An antibody Fv against a Campylobacter bactofilin

The target is a bactofilin family protein from Campylobacter, possibly just one domain of it. The antibody's site runs across several β-strands and a few adjoining loop residues, a surface rich in polar and charged side chains.

Target sequence: PTSSSSTETTVINSGSRIEGKFNIASMLQVDGELSRIIHSESIVVIGKNGNLKGEIQADKILVNGYYEGQLEANSLEILAGGVVNGEVSTQKIS

Starting heavy and light variable domains: VH: EVQLVESGGGLVQPGGSLRLSCAASEFTPSERYDSWVRQAPGKGLEWVSVIYKSGNTHYADSVKGRFTISRDNSKNTLYLQMNSLRAEDTGVYYCARKELYDSYYWGQGTLVTVSS VL: DIQMTQSPSSLSASVGDRVTITCQASQDDFFSLNWYQQKPGKAPKLLIFDASNLQTGVPSRFSASGSGTDFTFTISSLQPEDIATYYCHQDSLFSSTFGQGTRLEIK

Numbering is sequential along each chain, not by an antibody scheme. Binder residues are marked heavy or light, and unmarked residues belong to the target. All structures and outcomes here are computed, so each verdict reflects a predicted interface and not a measured affinity. Every mutant is made from, and compared with, the current lead, which at first is the starting design.

1. Heavy G55S adds a small side chain in CDR-H2, where the glycine only grazes Gln91. The modelled interface is essentially unchanged, and the starting design remains the lead. Serine grazes Gln91 too, which suggests room for it but little to gain.

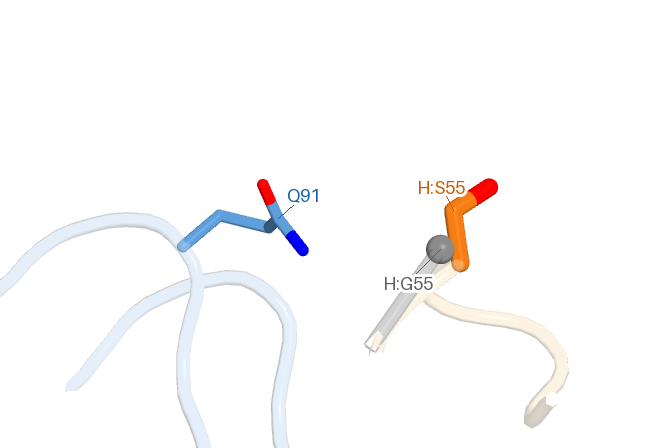
Heavy G55S beside Gln91, with the old side chain in gray, the new one in orange and target residues in blue. In every panel, a dashed line is a polar contact in that particular model; only those that persist from model to model count as bonds in the text.

2. Heavy N56I comes with light D29K and L93T. Heavy Asn56 hydrogen-bonds to Glu72, Ser89, Gln91 and the backbone of Ala73 and Ser89. Light Asp29 brushes Arg36, and light Leu93 lies against Glu55, Gln70, Leu71 and Glu72. The modelled interface deteriorates sharply, leaving no reliable pose. Isoleucine cannot make the amide's hydrogen bonds and threonine offers less surface than leucine, but the blame cannot be divided.

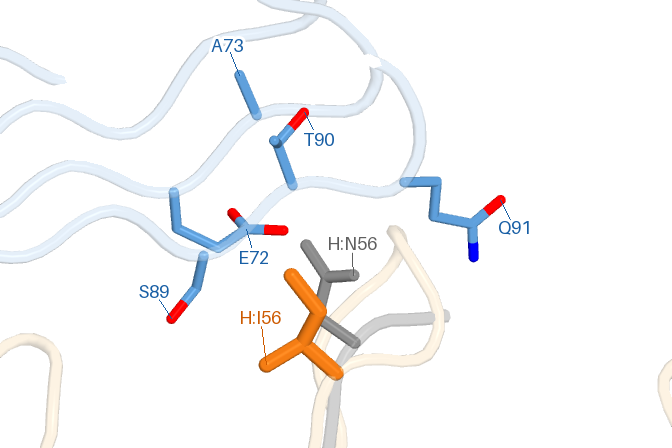
Heavy N56I with Glu72, Ala73, Ser89, Thr90 and Gln91.

3. This mutant combines heavy Y101D with light F30D and F94L. Heavy Tyr101 skims Glu41, light Phe30 rests on Arg36, Lys53 and Gly54, and light Phe94 covers Gln70 and Glu87 through Ser89. Here the modelled interface deteriorates. Heavy Asp101 finds no steady partner and light Asp30 keeps only Gly54, while light Leu94 retains its neighbours and adds a backbone hydrogen bond to Gln70. The aspartates are the likelier culprits, though neither is tested alone.

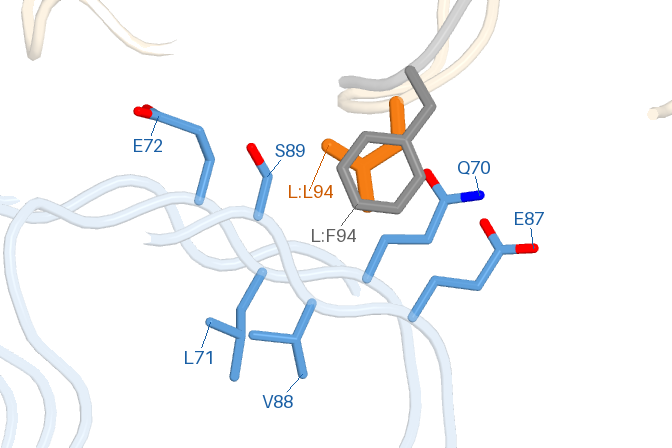
Light F94L with Gln70, Leu71, Glu72, Glu87, Val88 and Ser89.

4. Heavy Y101F removes just the hydroxyl from the CDR-H3 tyrosine that skims Glu41. The result is a deterioration of the modelled interface. The phenylalanine settles against Asn23, while heavy Arg32 loses its hydrogen bond to His39 and heavy Asn56 its contact with Thr90. A small readjustment across the site may be responsible, as the local contacts do not explain the loss.

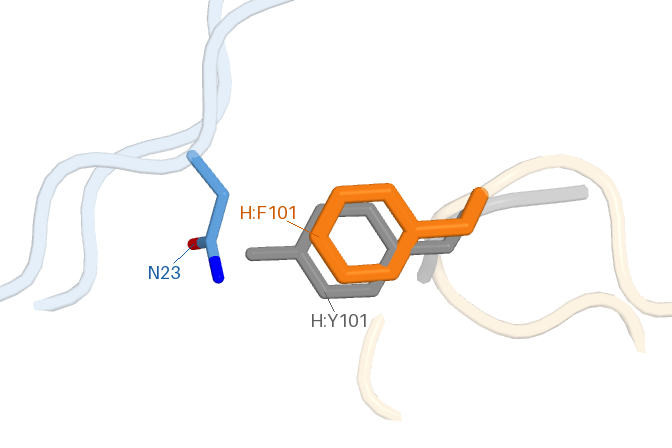
Heavy Y101F near Asn23, with the old binder laid onto the new pose.

5. Light D50N neutralizes a CDR-L2 aspartate that leans on Lys21 and forms a salt bridge with it. The modelled interface holds level, and the lead stays as it is. Asparagine keeps the contact without the charge pairing, so this salt bridge appears to contribute little.

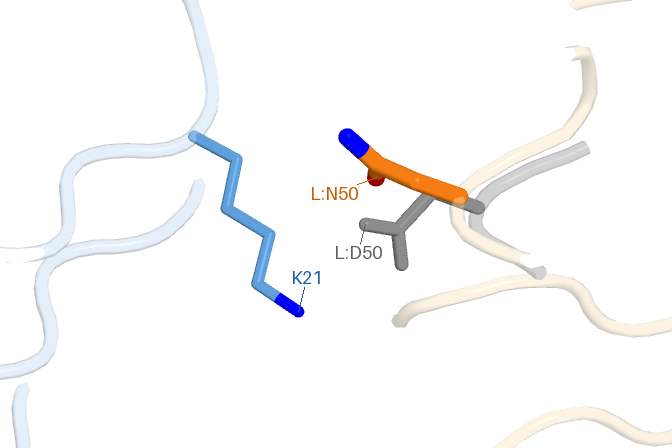
Light D50N beside Lys21.

6. Light L93R puts a long cation in place of the CDR-L3 leucine nestled among Glu55, Gln70, Leu71 and Glu72. With this one replacement the modelled interface deteriorates drastically, and the Fv can no longer be placed with confidence. The nearby glutamates might seem to invite arginine, but the spot probably needs a compact nonpolar group that fits between their side chains and against Leu71.

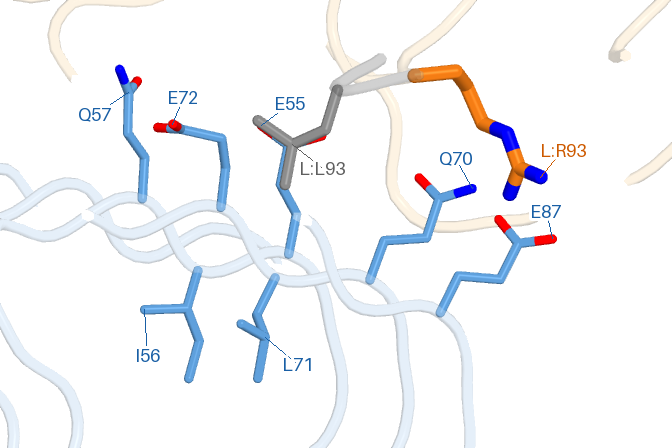
Light L93R laid onto the earlier design's pose, among Glu55, Gln57, Gln70, Leu71 and Glu72.

7. Heavy R32L and L100S are joined by light F30D. Heavy Arg32 hydrogen-bonds to His39 and Gln57, heavy Leu100 touches Glu41, and light Phe30 lies over Arg36, Lys53 and Gly54. A steep deterioration of the modelled interface follows, with no dependable pose. Disturbing three loops at once may remove too much support, but no single replacement is shown to be the cause.

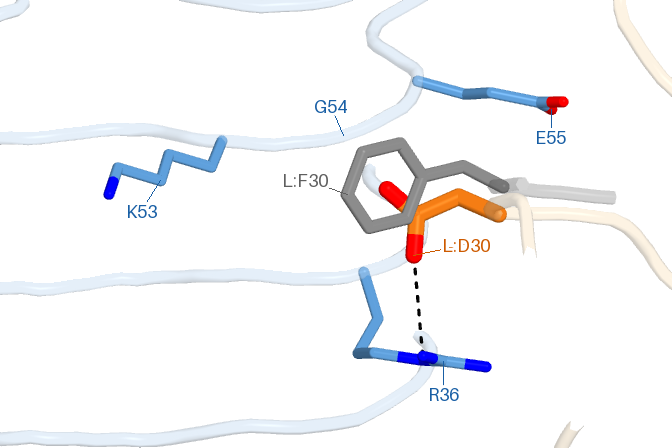
Light F30D with Arg36, Lys53, Gly54 and Glu55.

8. The light chain receives F30L, S92K and L93K. Light Phe30 contacts Arg36, Lys53 and Gly54, light Ser92 just reaches Glu55 and Gln70, and light Leu93 fills its niche by Leu71. The modelled interface deteriorates severely, and the pose becomes uncertain. Judging from mutant 6, a cation at light 93 could be enough to account for this.

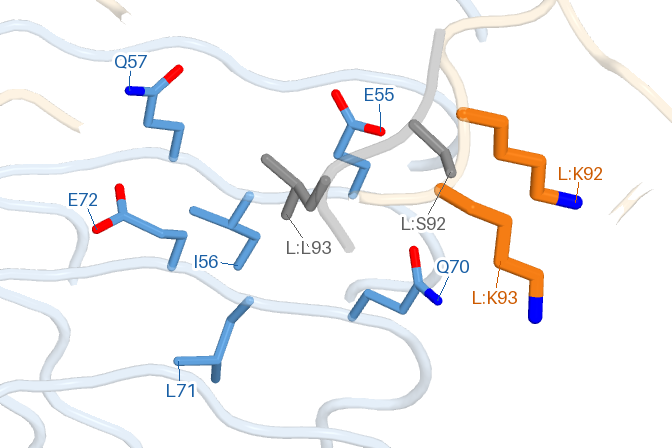
Light L93K and S92K laid onto the earlier design's pose, near Glu55, Gln57, Gln70, Leu71 and Glu72.

9. Heavy Y52F takes the hydroxyl off a CDR-H2 ring that sits against Gln57 and Glu72. The modelled interface improves, and this mutant becomes the current lead. The ring stays on Glu72, and heavy Glu31 and Leu100 now meet His39, although heavy Arg32 loses its hydrogen bond there. The hydroxyl had no evident hydrogen bond to the target, so removing it may spare the cost of burying an unpaired polar group.

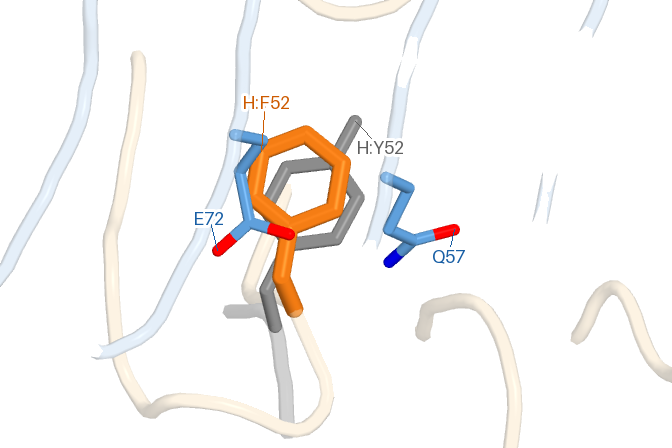
Heavy Y52F with Gln57 and Glu72.

10. Heavy N56R is combined with light D50W and F94S. In the current lead, heavy Asn56 bonds to Glu72, Gln91 and the backbone of Ala73 and Ser89. Light Asp50 hardly reaches Lys21, and light Phe94 spans Gln70 through Glu72, Glu87 and Ser89. The modelled interface deteriorates heavily, and no trustworthy pose emerges. Arginine is probably too long for the asparagine's network and serine too small to cover the phenylalanine's patch, though their effects are not separated.

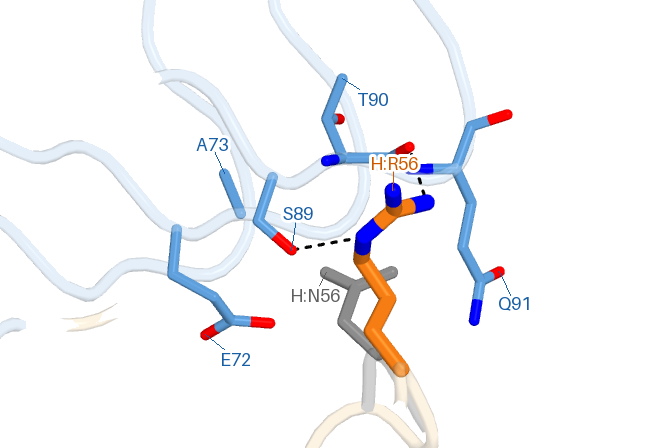
Heavy N56R with Glu72, Ala73, Ser89, Thr90 and Gln91.

11. Heavy S54T and D102Q accompany light F30D. Heavy Ser54 hydrogen-bonds to Glu72 and touches Asn74, heavy Asp102 forms a salt bridge with Lys21, and light Phe30 rests on Arg36, Lys53 and Gly54. Together they make the modelled interface deteriorate. Heavy Thr54 preserves the hydrogen bond and light Asp30 pairs with Arg36, but heavy Gln102 has no steady contact. Losing the Lys21 bridge is a plausible cost, as is the aspartate at light 30.

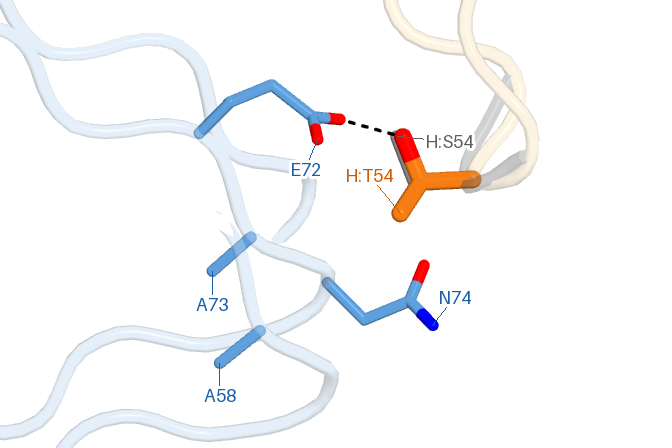
Heavy S54T with Ala58, Glu72, Ala73 and Asn74.

12. This mutant carries heavy T28S with light F31Y and F94L. Heavy Thr28 has no steady target contact, light Phe31 is at the fringe of Arg36, Ile37 and Glu55, and light Phe94 spans the strands bearing Gln70 and Glu87. The modelled interface improves, giving a new lead with all three replacements. Light Tyr31 lies firmly against Arg36, Ile37, Gly54 and Glu55, and light Leu94 again makes a backbone hydrogen bond to Gln70, perhaps because its smaller side chain lets the loop approach. Heavy Ser28 stays clear of the target, so the gain probably comes from one or both light-chain changes.

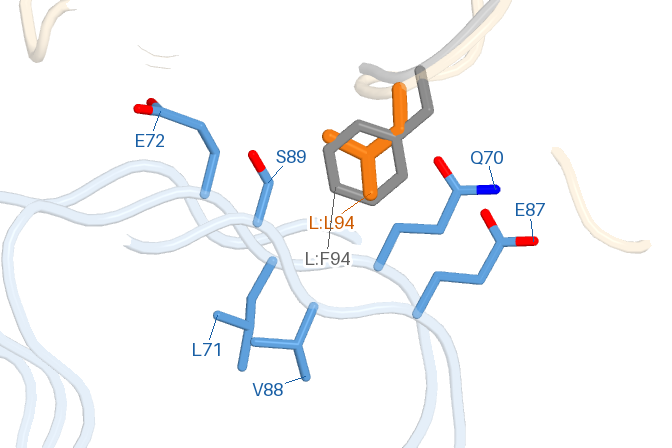
Light F94L among Gln70, Leu71, Glu72, Glu87, Val88 and Ser89.

13. Heavy F52R and Y101S go in with light L93I. Heavy Phe52 rests on Glu72 and heavy Tyr101 brushes Asn23. Light Leu93 now also reaches Gln57 and makes backbone hydrogen bonds to Glu55 and Gln70. Relative to the current lead, the modelled interface deteriorates greatly, without a credible pose. Isoleucine's branch near the backbone may fit the niche poorly, but the loss of the two aromatic rings could matter as much.

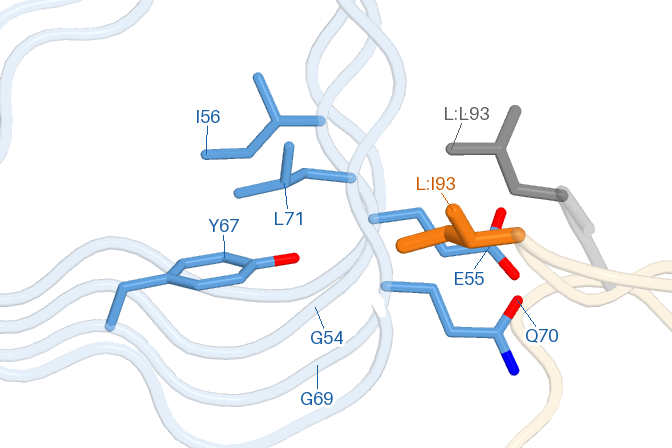
Light L93I laid onto the earlier design's pose, near Gly54, Glu55, Ile56, Gln70 and Leu71.

14. Heavy F52R is now grouped with light D91E and L94Y. Heavy Phe52 contacts Glu72, light Asp91 grazes Glu55, and light Leu94 touches Gln70, Glu87 and Ser89, with its backbone bonded to Gln70. The modelled interface deteriorates badly as the pose shifts. Heavy Arg52 gains a salt bridge to Glu72 and a hydrogen bond to Gln57, but light Glu91 has no steady partner and light Tyr94 merely rests on Gln70. Heavy Glu31 and Arg32 also lose their backbone hydrogen bonds. The new charge pair apparently cannot make up for the disturbed fit.

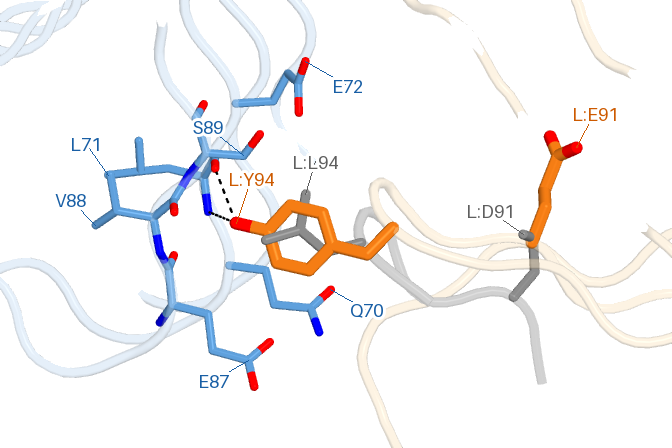
Light L94Y and D91E with Gln70, Leu71, Glu72, Glu87, Val88 and Ser89.

15. Heavy R32L and Y33K are combined with light S92R. Heavy Arg32 hydrogen-bonds to Gln57 through both side chain and backbone, heavy Tyr33 has no steady target contact, and light Ser92 skims Glu55 and Gln70. This time the modelled interface improves, and the three replacements enter the lead. Heavy Leu32 keeps the backbone bond and lies against His39, heavy Phe52 regains Gln57, and heavy Lys33 stays off the target. Light Arg92 only brushes Glu55, Gln70 and Glu87, though its charge may suit the acidic surroundings. The credit cannot be assigned, but R32L, also present in mutant 7, is clearly tolerated in this setting.

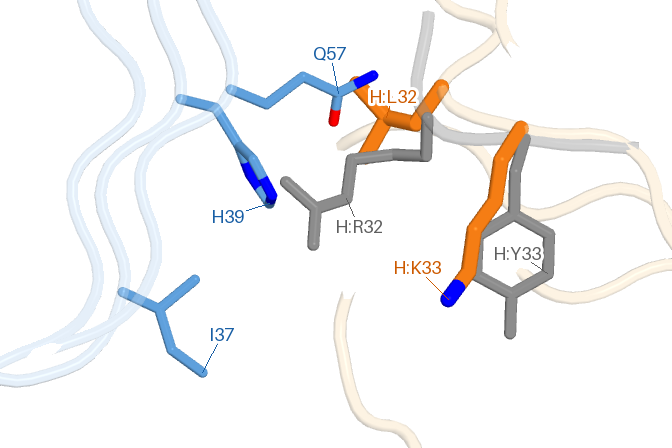
Heavy R32L and Y33K near Ile37, His39 and Gln57.

16. Light F30N puts a small amide in place of the CDR-L1 ring lying over Arg36, Lys53 and Gly54. The modelled interface neither improves nor deteriorates appreciably, so phenylalanine is kept. Asparagine still touches Arg36 and Gly54, suggesting that the ring and its Lys53 contact are dispensable.

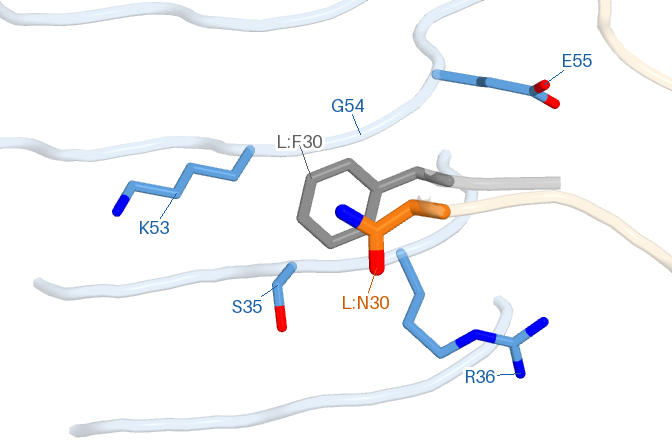
Light F30N with Ser35, Arg36, Lys53, Gly54 and Glu55.

17. Heavy N56Y arrives with light F30T and R92N. Heavy Asn56 still bonds to Glu72, Gln91 and the backbone of Ala73 and Ser89. Light Phe30 covers Arg36, Lys53 and Gly54, and light Arg92 brushes Glu55, Gln70 and Glu87. The modelled interface deteriorates dramatically, and confidence in the pose is lost. A bulky ring in place of the amide is the leading suspect, although the light-chain replacements may contribute.

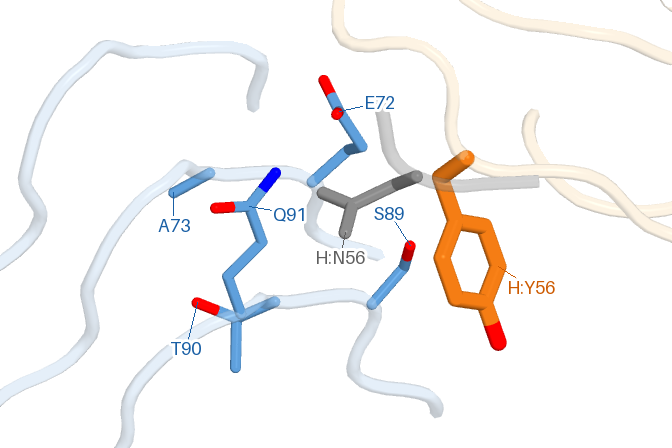
Heavy N56Y with Glu72, Ala73, Ser89, Thr90 and Gln91.

18. Light F30I tries a branched aliphatic side chain where the ring meets Arg36, Lys53 and Gly54. The modelled interface stays about the same, and the current lead stands. Isoleucine makes no steady contact and light Asp50 loses a salt bridge to Arg36, but light Tyr31 takes up contacts with Arg36, Ile37 and Gly54. The neighbouring ring seems able to compensate.

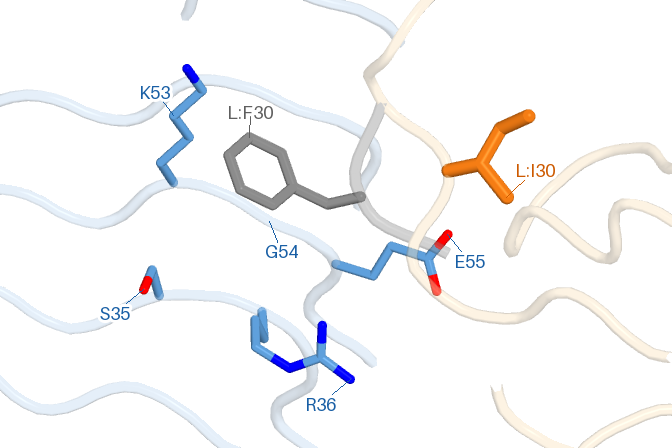
Light F30I with Ser35, Arg36, Lys53, Gly54 and Glu55.

The best design overall is mutant 15, carrying heavy T28S, R32L, Y33K and Y52F with light F31Y, S92R and F94L. Its modelled interface is confidently predicted and greatly improved over the start.

Final sequences: VH: EVQLVESGGGLVQPGGSLRLSCAASEFSPSELKDSWVRQAPGKGLEWVSVIFKSGNTHYADSVKGRFTISRDNSKNTLYLQMNSLRAEDTGVYYCARKELYDSYYWGQGTLVTVSS VL: DIQMTQSPSSLSASVGDRVTITCQASQDDFYSLNWYQQKPGKAPKLLIFDASNLQTGVPSRFSASGSGTDFTFTISSLQPEDIATYYCHQDRLLSSTFGQGTRLEIK

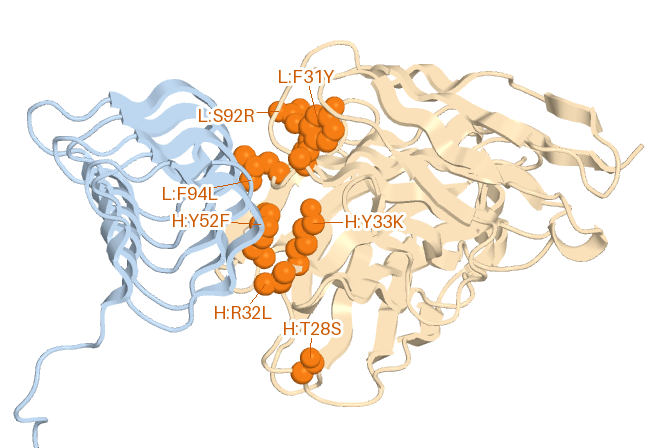
The whole final complex, with the target in pale blue, the binder in pale orange and side chains that differ from the start as orange spheres.

The predictions favor a binder anchored by CDR-H2 and CDR-L3 on either side of Glu72. Light 93 wants leucine, fitted among Glu55, Gln57, Gln70, Leu71 and Glu72. Heavy 56 appears to want asparagine, whose short amide reaches both side chains and backbone. Every mutant altering either position is predicted to be far poorer, though only L93R is tested alone. Heavy 52 does better with phenylalanine than tyrosine, and heavy Ser54 and His58 supply hydrogen bonds to Glu72 and Ser89.

Around this core, the models accommodate leucine at light 94 and heavy 32, with backbone hydrogen bonds to Gln70 and Gln57 respectively. They prefer tyrosine to phenylalanine at heavy 101, and heavy Asp102 seems worth keeping opposite Lys21. Heavy 55 accepts serine, light 50 asparagine, and light 30 asparagine or isoleucine, although every combination with aspartate at light 30 fares worse. Above all, the predictions argue against trading a close-fitting side chain at light 93, heavy 52 or heavy 56 for a long cation merely because a glutamate is nearby.